# Fitting a nanobody to a Chloroflexota stress responsive protein

How do you bind a surface that mixes negative charges with small nonpolar side chains? Burying a carboxylate means replacing the water around it, while alanines and prolines offer little area to grip. That is the problem at this site on a stress responsive protein from Chloroflexota, where a helix lies beside strands rich in glutamate.

The target sequence, possibly one domain of the protein: MIQHIVLFRLNESVDDLLVSDLMANFEALPAAIPEIEHLEVARDIVGRPVSCHFGLVSRFADREALQRYQAHPVHVAAFERTKAHLDHMLVLDYELEA

The starting nanobody (VHH): QVQLQESGGGLEQPGGSLRLSCATSGVGFSIISMGWYRQAPGKQRELVATFFSDGSTKYADFVEGRFTISRDNAKNTVYLQMNGLRPEDTAVYYCHAQVRYESGGRSGFYWGQGTQVTVSS

Backbone model:
Amino acid sequence: MIQHIVLFRLNESVDDLLVSDLMANFEALPAAIPEIEHLEVARDIVGRPVSCHFGLVSRFADREALQRYQAHPVHVAAFERTKAHLDHMLVLDYELEA
Amino acid sequence: QVQLQESGGGLEQPGGSLRLSCATSGVGFSIISMGWYRQAPGKQRELVATFFSDGSTKYADFVEGRFTISRDNAKNTVYLQMNGLRPEDTAVYYCHAQVRYESGGRSGFYWGQGTQVTVSS
């Protein structure tokens, strides 16, 4: 089992409505992408200078499942919409006991 | 924590019918969507049907009009009516739900434990 965590820091001019719209694109993924074993989509609530705007916590059976997820057209579309407003992102992948 | 409980699986003959149900339990969330995946031995999980909170539905192509997803008025239970069953429908059927939590901008996607459907040849 692979835990896949992504944190999105968006451009300075981004408002709360846009953050909600971008999060909704990721919330739609489980209906289309069976490789998703778990998905949580969450907004940052503290707002420190080092904070992201929102993030994903997800799980996949193995590296091959994660690769199929990342290449899936619905995921690519959701990521491209966020990428248009992205300052930077951080990714953490680690192995979980099944 | 959200918990899902499936029921209604069993053994059936080709052309027969089964009705699966899935109940959610827990507090502090609303349902965005609920639906069904299936996994046959040696295959990957595949989407069967999804019921969205706006009342819309989505079906996999292999359903071919044979299955119907519905939700009760309490919106805590979804059903999958399975008609015209075929041997290739034999699988473990998993309920899924996507929820939005009442506190904080957070949502989550969850699976049930599954119910076995077997269609004899």

Numbering is sequential along each chain and follows no antibody scheme. All structures here are computed, and each verdict on binding is a prediction from scoring the modelled interface, not a measurement.

In the starting model, the binder's CDR3 runs along a target strand, making backbone hydrogen bonds to Leu39, Val41 and Arg43. The binder's Arg100, Arg106 and Arg45 form salt bridges with the target's Glu27, Glu40 and Glu37, respectively. Each mutant is made from the running best and compared with it.

## 1. G108A

G108A is expected to help. The binder's Gly108, in CDR3, only grazes the target's Leu39 and Glu40, whereas alanine packs against Glu40. The methyl group probably adds a little contact, and it may also restrain a flexible backbone. This mutant becomes the running best.

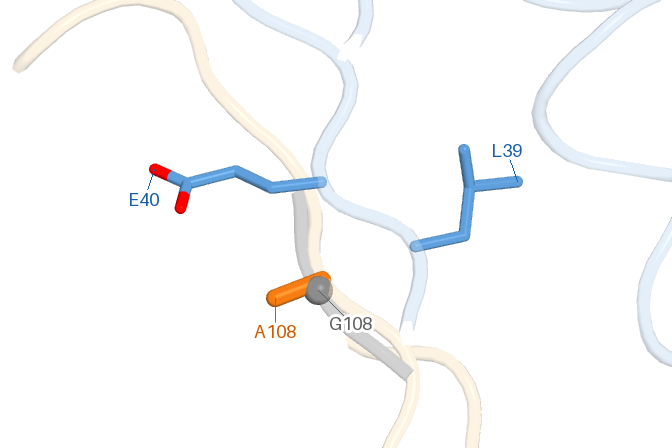
G108A beside the target's Leu39 and Glu40, with the old side chain gray, the new one orange and target residues blue, as in all the close-ups. These views use one predicted model apiece and draw its polar contacts as dashes; the text counts only contacts that most of the models share.

## 2. S107R

S107R is predicted to impair binding severely. Ser107 in CDR3 hydrogen-bonds to and packs against the target's Glu27, while its backbone pairs with Val41. With arginine, the model cannot place the binder reliably. A positive charge looks attractive next to a glutamate, but this long side chain probably lacks room. Serine stays.

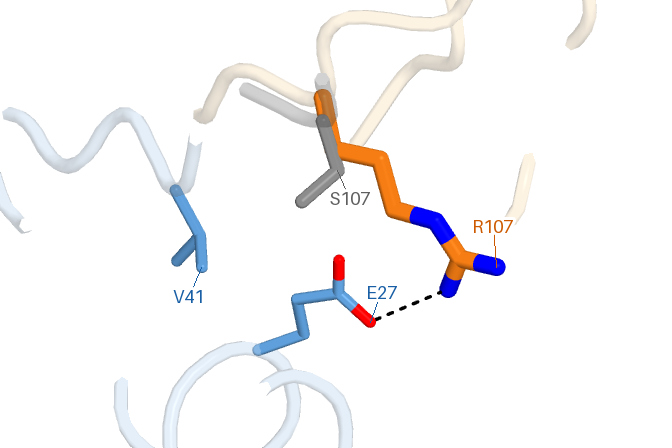
S107R with the target's Glu27 and Val41.

## 3. Y101H, S107T, A108G

The combination of Y101H, S107T and A108G is a far poorer predicted binder, with no dependable docked structure. All three positions are in CDR3. Tyr101 has no consistent target contact to lose, but glycine removes the methyl that meets the target's Glu40. Threonine keeps a hydroxyl for the target's Glu27 while adding a branch that could crowd it. The blame cannot be divided, and none of the three is kept.

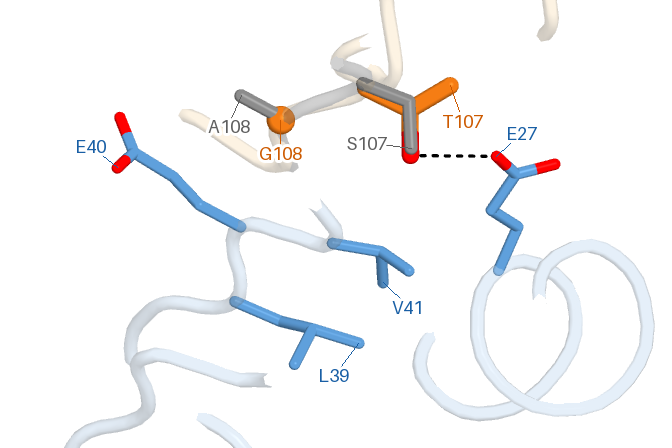
S107T and A108G with the target's Glu27, Leu39, Glu40 and Val41.

## 4. A108W

A108W is expected to hurt. Tryptophan packs against the target's Glu40 just as alanine does, so the contacts alone do not explain the drop. Possibly the large ring is awkward to accommodate and finds no new partner in return. The running best keeps alanine.

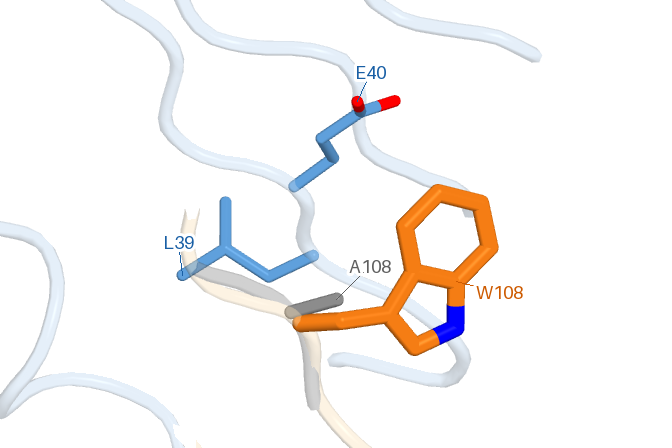
A108W next to the target's Leu39 and Glu40.

## 5. S107L

Binding is predicted to diminish sharply with S107L. Leucine cannot reproduce the serine's hydrogen bond to the target's Glu27, and no trustworthy complex emerges. Placing a bulky hydrocarbon against a carboxylate probably costs both space and solvation, so the substitution is dropped.

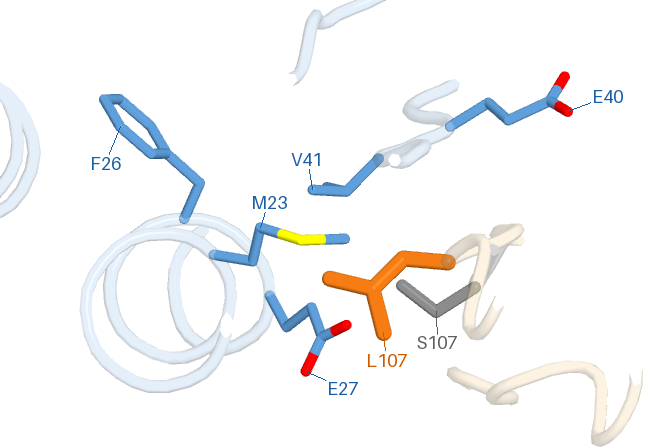
S107L laid onto the earlier design's pose, among the target's Met23, Phe26, Glu27, Glu40 and Val41.

## 6. K58L, E102L, F109L

Together, K58L, E102L and F109L give a better predicted binder. In CDR3, Phe109 packs on the target's Pro30 and Leu39. Leucine keeps both contacts and the backbone pairing with Leu39, and trades a backbone hydrogen bond to His38 for packing against that residue. A smaller, more flexible hydrophobe may sit more comfortably between helix and strand.

Leu58 in CDR2 brushes the target's Ala31, where lysine has no steady contact, and position 102 in CDR3 has no lasting contact with either side chain. Elsewhere, the binder's Thr50 gains packing on the target's Ala31, and its Trp111 loses packing on the target's Glu37. No single substitution can claim the gain, and all three enter the running best.

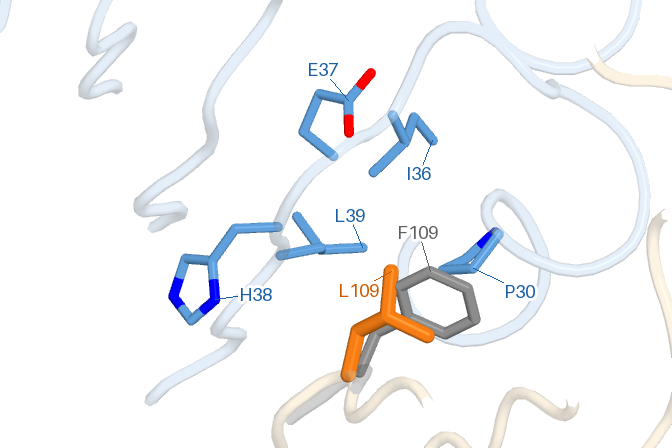
F109L with the target's Pro30, Ile36, Glu37, His38 and Leu39.

## 7. I32V, H96K, A108S

The mutant carrying I32V, H96K and A108S is inferior by the score. In CDR1, valine packs on the target's Glu27 as isoleucine does. In CDR3, Lys96 packs on the target's Pro30 and hydrogen-bonds to its backbone, where histidine only skims Pro30 and Ala31. Ser108, like the alanine in this background, touches the target strand lightly.

The contacts look richer and so do not account for the result. Partly burying a lysine could cost more than its hydrogen bond repays, but that is not tested alone. The set is discarded.

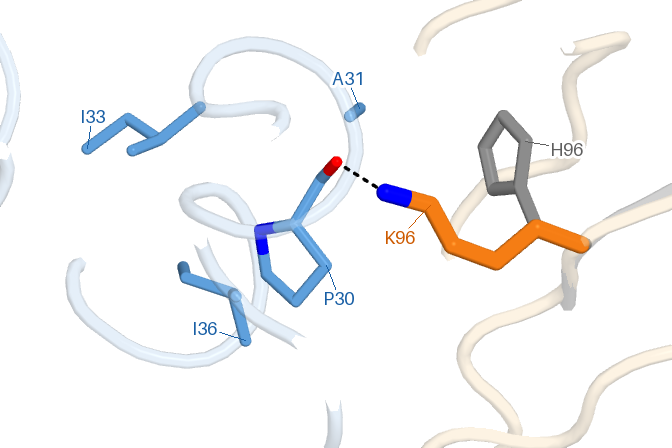
H96K near the target's Pro30, Ala31, Ile33 and Ile36.

## 8. L58K

L58K, which restores the starting residue in CDR2, is predicted to improve binding. Leucine lightly touches the target's Ala31, and lysine lightly touches both Ala31 and Ala32, too small a difference to explain much. A positive, water-friendly side chain may suit the rim of an interface with an acidic target.

This mutant becomes the running best. It also implies that the gain in mutant 6 comes from E102L, F109L or both.

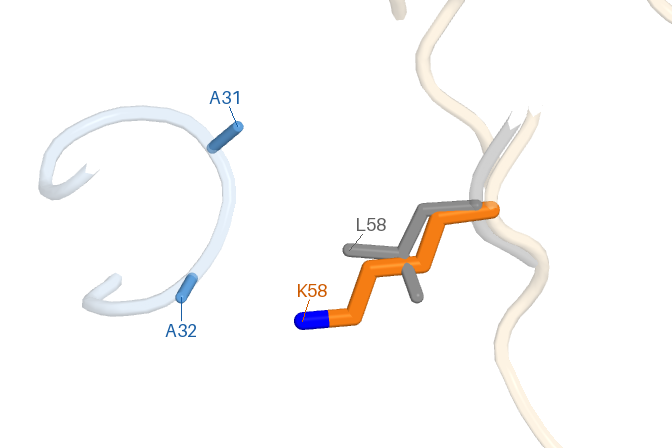
L58K beside the target's Ala31 and Ala32.

## 9. I32K

I32K is expected to hurt badly. The binder's Ile32 packs against the target's Glu27, but lysine hardly reaches it and forms no salt bridge. That glutamate already pairs with the binder's Arg100, so a second cation may have little to gain, while the nonpolar packing is lost. Isoleucine is retained.

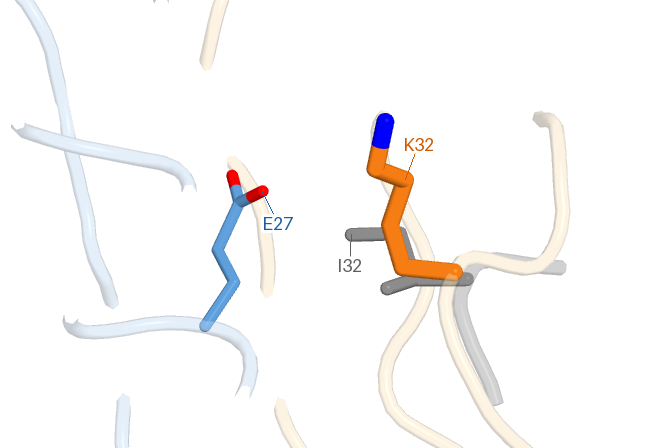
I32K with the target's Glu27.

## 10. K58I

K58I yields a poorer predicted binder. Isoleucine packs on the target's Ala31, a firmer contact than lysine makes with either Ala31 or Ala32, so packing does not explain the order. Lysine now outranks both leucine and isoleucine, suggesting that charge or solvation matters more at this spot. It remains in place.

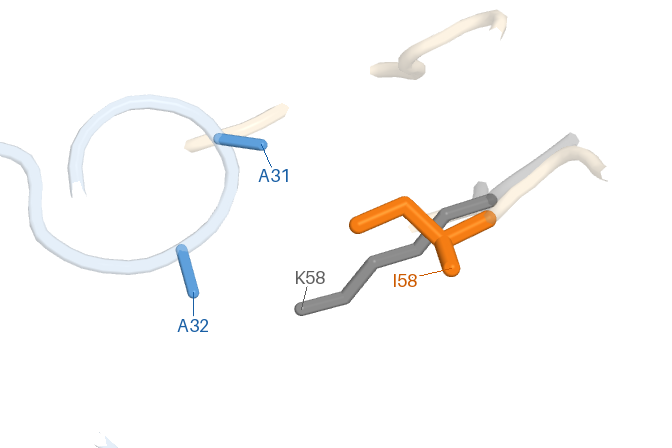
K58I against the target's Ala31 and Ala32.

## 11. G104E, A108G, L109R

Combining G104E, A108G and L109R in CDR3 is predicted to diminish binding greatly, and the binder's placement becomes uncertain. Gly104 lies in light contact with the target's Arg43 and Ile45, where glutamate adds bulk and charge. Glycine at 108 undoes an earlier gain, and Arg109 brings a charge to the spot where leucine packs on the target's Pro30, His38 and Leu39. Any of these could contribute, and none is carried forward.

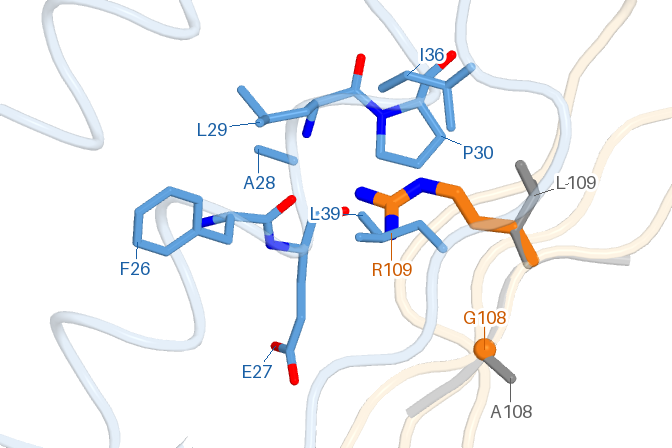
L109R and A108G laid onto the earlier design's pose, with target residues including Glu27, Pro30, Ile36 and Leu39.

## 12. R106A, S107F, L109Y

With R106A, S107F and L109Y, the mutant is far inferior by the score and has no credible bound arrangement. Alanine cannot supply Arg106's salt bridge to the target's Glu40 and offers much less to pack on Ala42. Phenylalanine removes the hydroxyl that meets the target's Glu27, and tyrosine puts a polar-tipped ring in place of the well-packed Leu109. Three CDR3 contact points change at once, so their costs cannot be separated. The running best is unchanged.

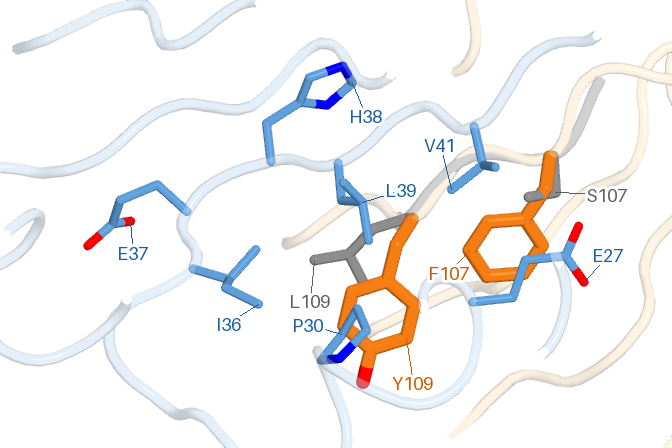
L109Y and S107F with target residues including Glu27, Pro30, His38, Leu39 and Val41.

## 13. R100F

R100F is predicted to impair binding heavily. Arg100 in CDR3 forms a salt bridge with the target's Glu27, which a neutral aromatic ring cannot do, and the model no longer settles on a complex. Since this is the only change, the charge pair looks like an anchor of the interface. Arginine stays.

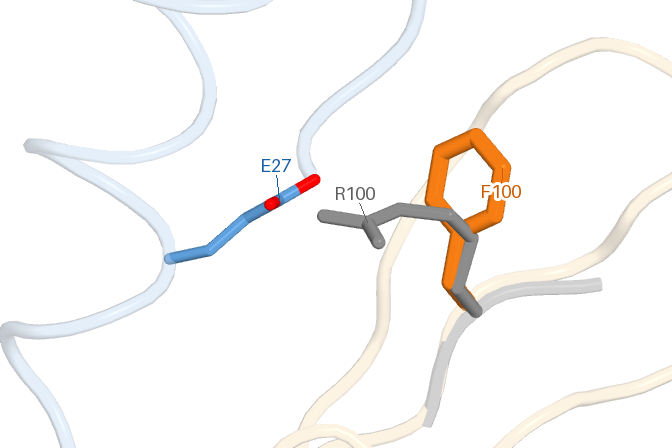
R100F laid onto the earlier design's pose, beside the target's Glu27.

## 14. A108I

A108I leaves predicted binding about the same. Isoleucine packs on the target's Glu40, which alanine only grazes in this background, but the binder's Gly105 loses its backbone hydrogen bond to the target's Arg43. The two effects may cancel. The position evidently tolerates some bulk without rewarding it, and alanine is kept.

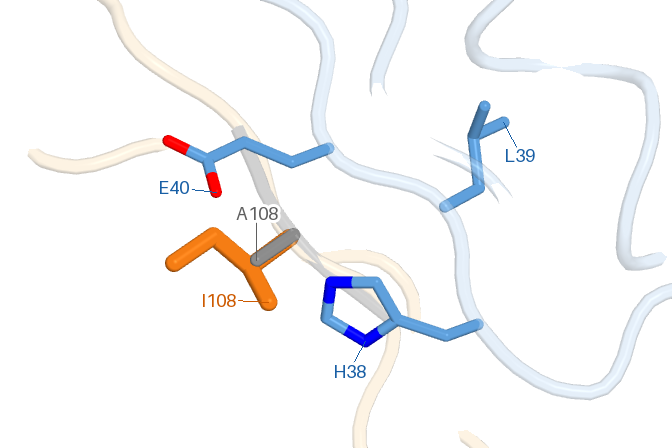
A108I along the target's His38, Leu39 and Glu40.

## 15. S107H

S107H makes a much poorer predicted binder. Histidine could in principle donate a hydrogen bond to the target's Glu27, as serine does, yet no reliable docking results. Its ring is probably too large for a position whose backbone must also pair with the target's Val41. The substitution is not adopted.

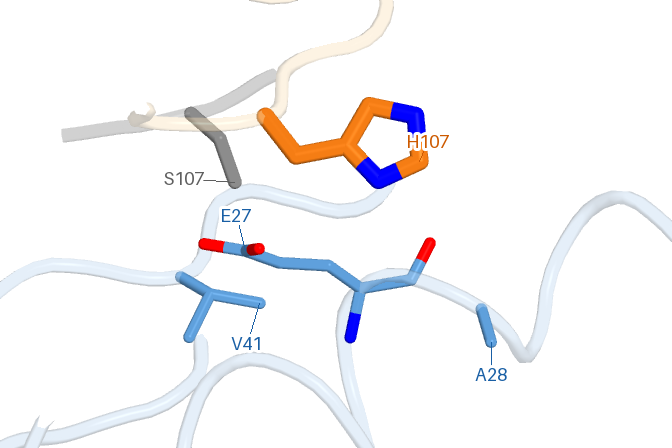
S107H with the target's Glu27, Ala28 and Val41.

## 16. I32P

I32P is expected to hurt. Proline makes only glancing contact with the target's Glu27, giving up isoleucine's packing, and it may also distort CDR1. The binder's Ala108 gains packing on the target's Glu40, but apparently not enough to compensate. The running best keeps Ile32.

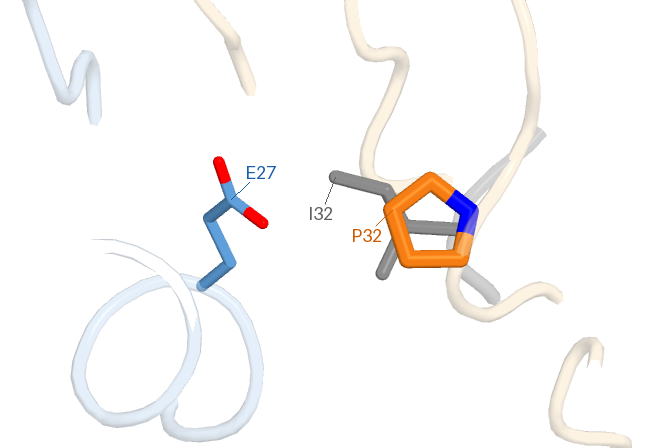
I32P beside the target's Glu27.

## 17. S107D

A steep fall in binding is predicted for S107D, and the modelled placement is again unreliable. Aspartate is fairly small, but it replaces a hydroxyl that donates a hydrogen bond to the target's Glu27 with a carboxylate that should repel it. Every replacement tried here is larger than serine, so crowding may also contribute. Ser107 remains.

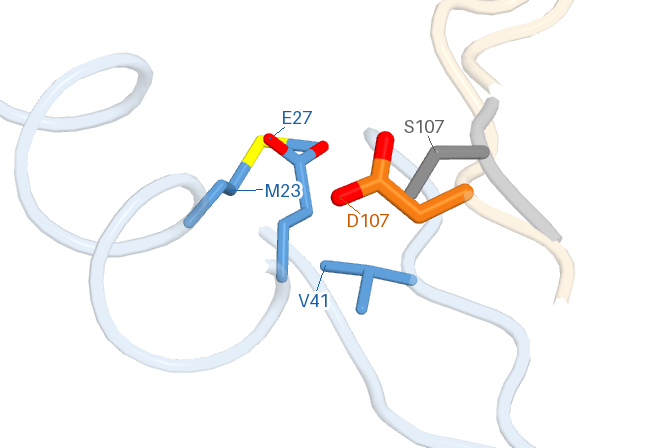
S107D laid onto the earlier design's pose, near the target's Met23, Glu27 and Val41.

## 18. I32T

I32T is inferior by the score. Threonine is branched like isoleucine but shorter and more polar, and it scarcely meets the target's Glu27. As with lysine and proline, weaker packing accompanies a poorer prediction, suggesting that a nonpolar side chain with enough reach matters here. This substitution is also left out.

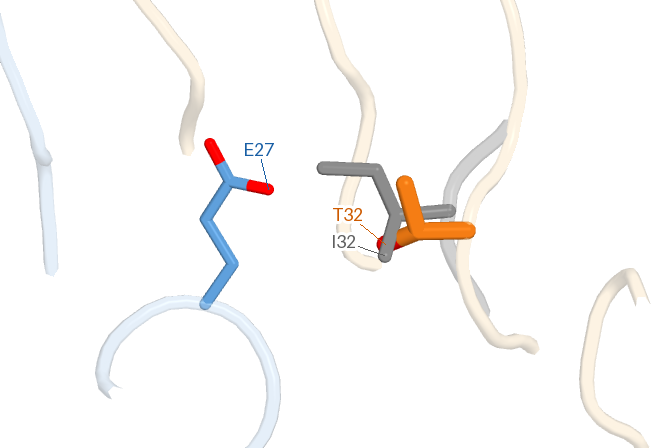
I32T with the target's Glu27.

## What this target wants

The best design overall is mutant 8, which differs from the start by E102L, G108A and F109L. It is a far better predicted binder than the starting nanobody, and its interface is modelled with confidence.

Its sequence: QVQLQESGGGLEQPGGSLRLSCATSGVGFSIISMGWYRQAPGKQRELVATFFSDGSTKYADFVEGRFTISRDNAKNTVYLQMNGLRPEDTAVYYCHAQVRYLSGGRSALYWGQGTQVTVSS

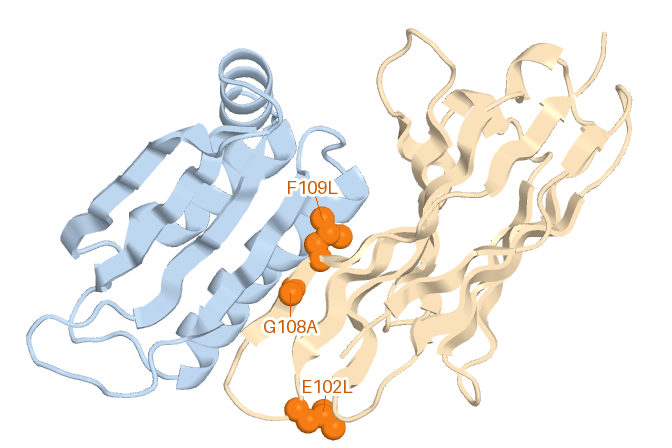
The whole final complex, with the target pale blue, the binder pale orange and side chains that differ from the start as orange spheres.

The predictions favor surrounding the target's Glu27 with three kinds of binder side chain: a cation at Arg100, a small hydrogen-bond donor at Ser107 and a hydrophobe at Ile32. Every single substitution tried at these positions lowers predicted binding.

They also favor a CDR3 that follows the target strand, with the binder's Gly105, Ser107 and Leu109 pairing backbone to backbone with Arg43, Val41 and Leu39. Alanine is enough at 108. Leucine at 109 packs between helix and strand, although its benefit is never separated from that of Leu102.

The binder's Arg106 and Arg45 answer the target's Glu40 and Glu37. Its Tyr37 and Trp111 hydrogen-bond to the target backbone at Pro30 and Glu37, and its Thr50 and Phe52 cover the target's Ala31. None of these is tested alone, so their support comes from the modelled structure.

On this evidence, avoid bulk or charge at binder position 107, loss of the cation at 100, lysine, proline or threonine at 32, glycine or tryptophan at 108, and aliphatic replacements for Lys58.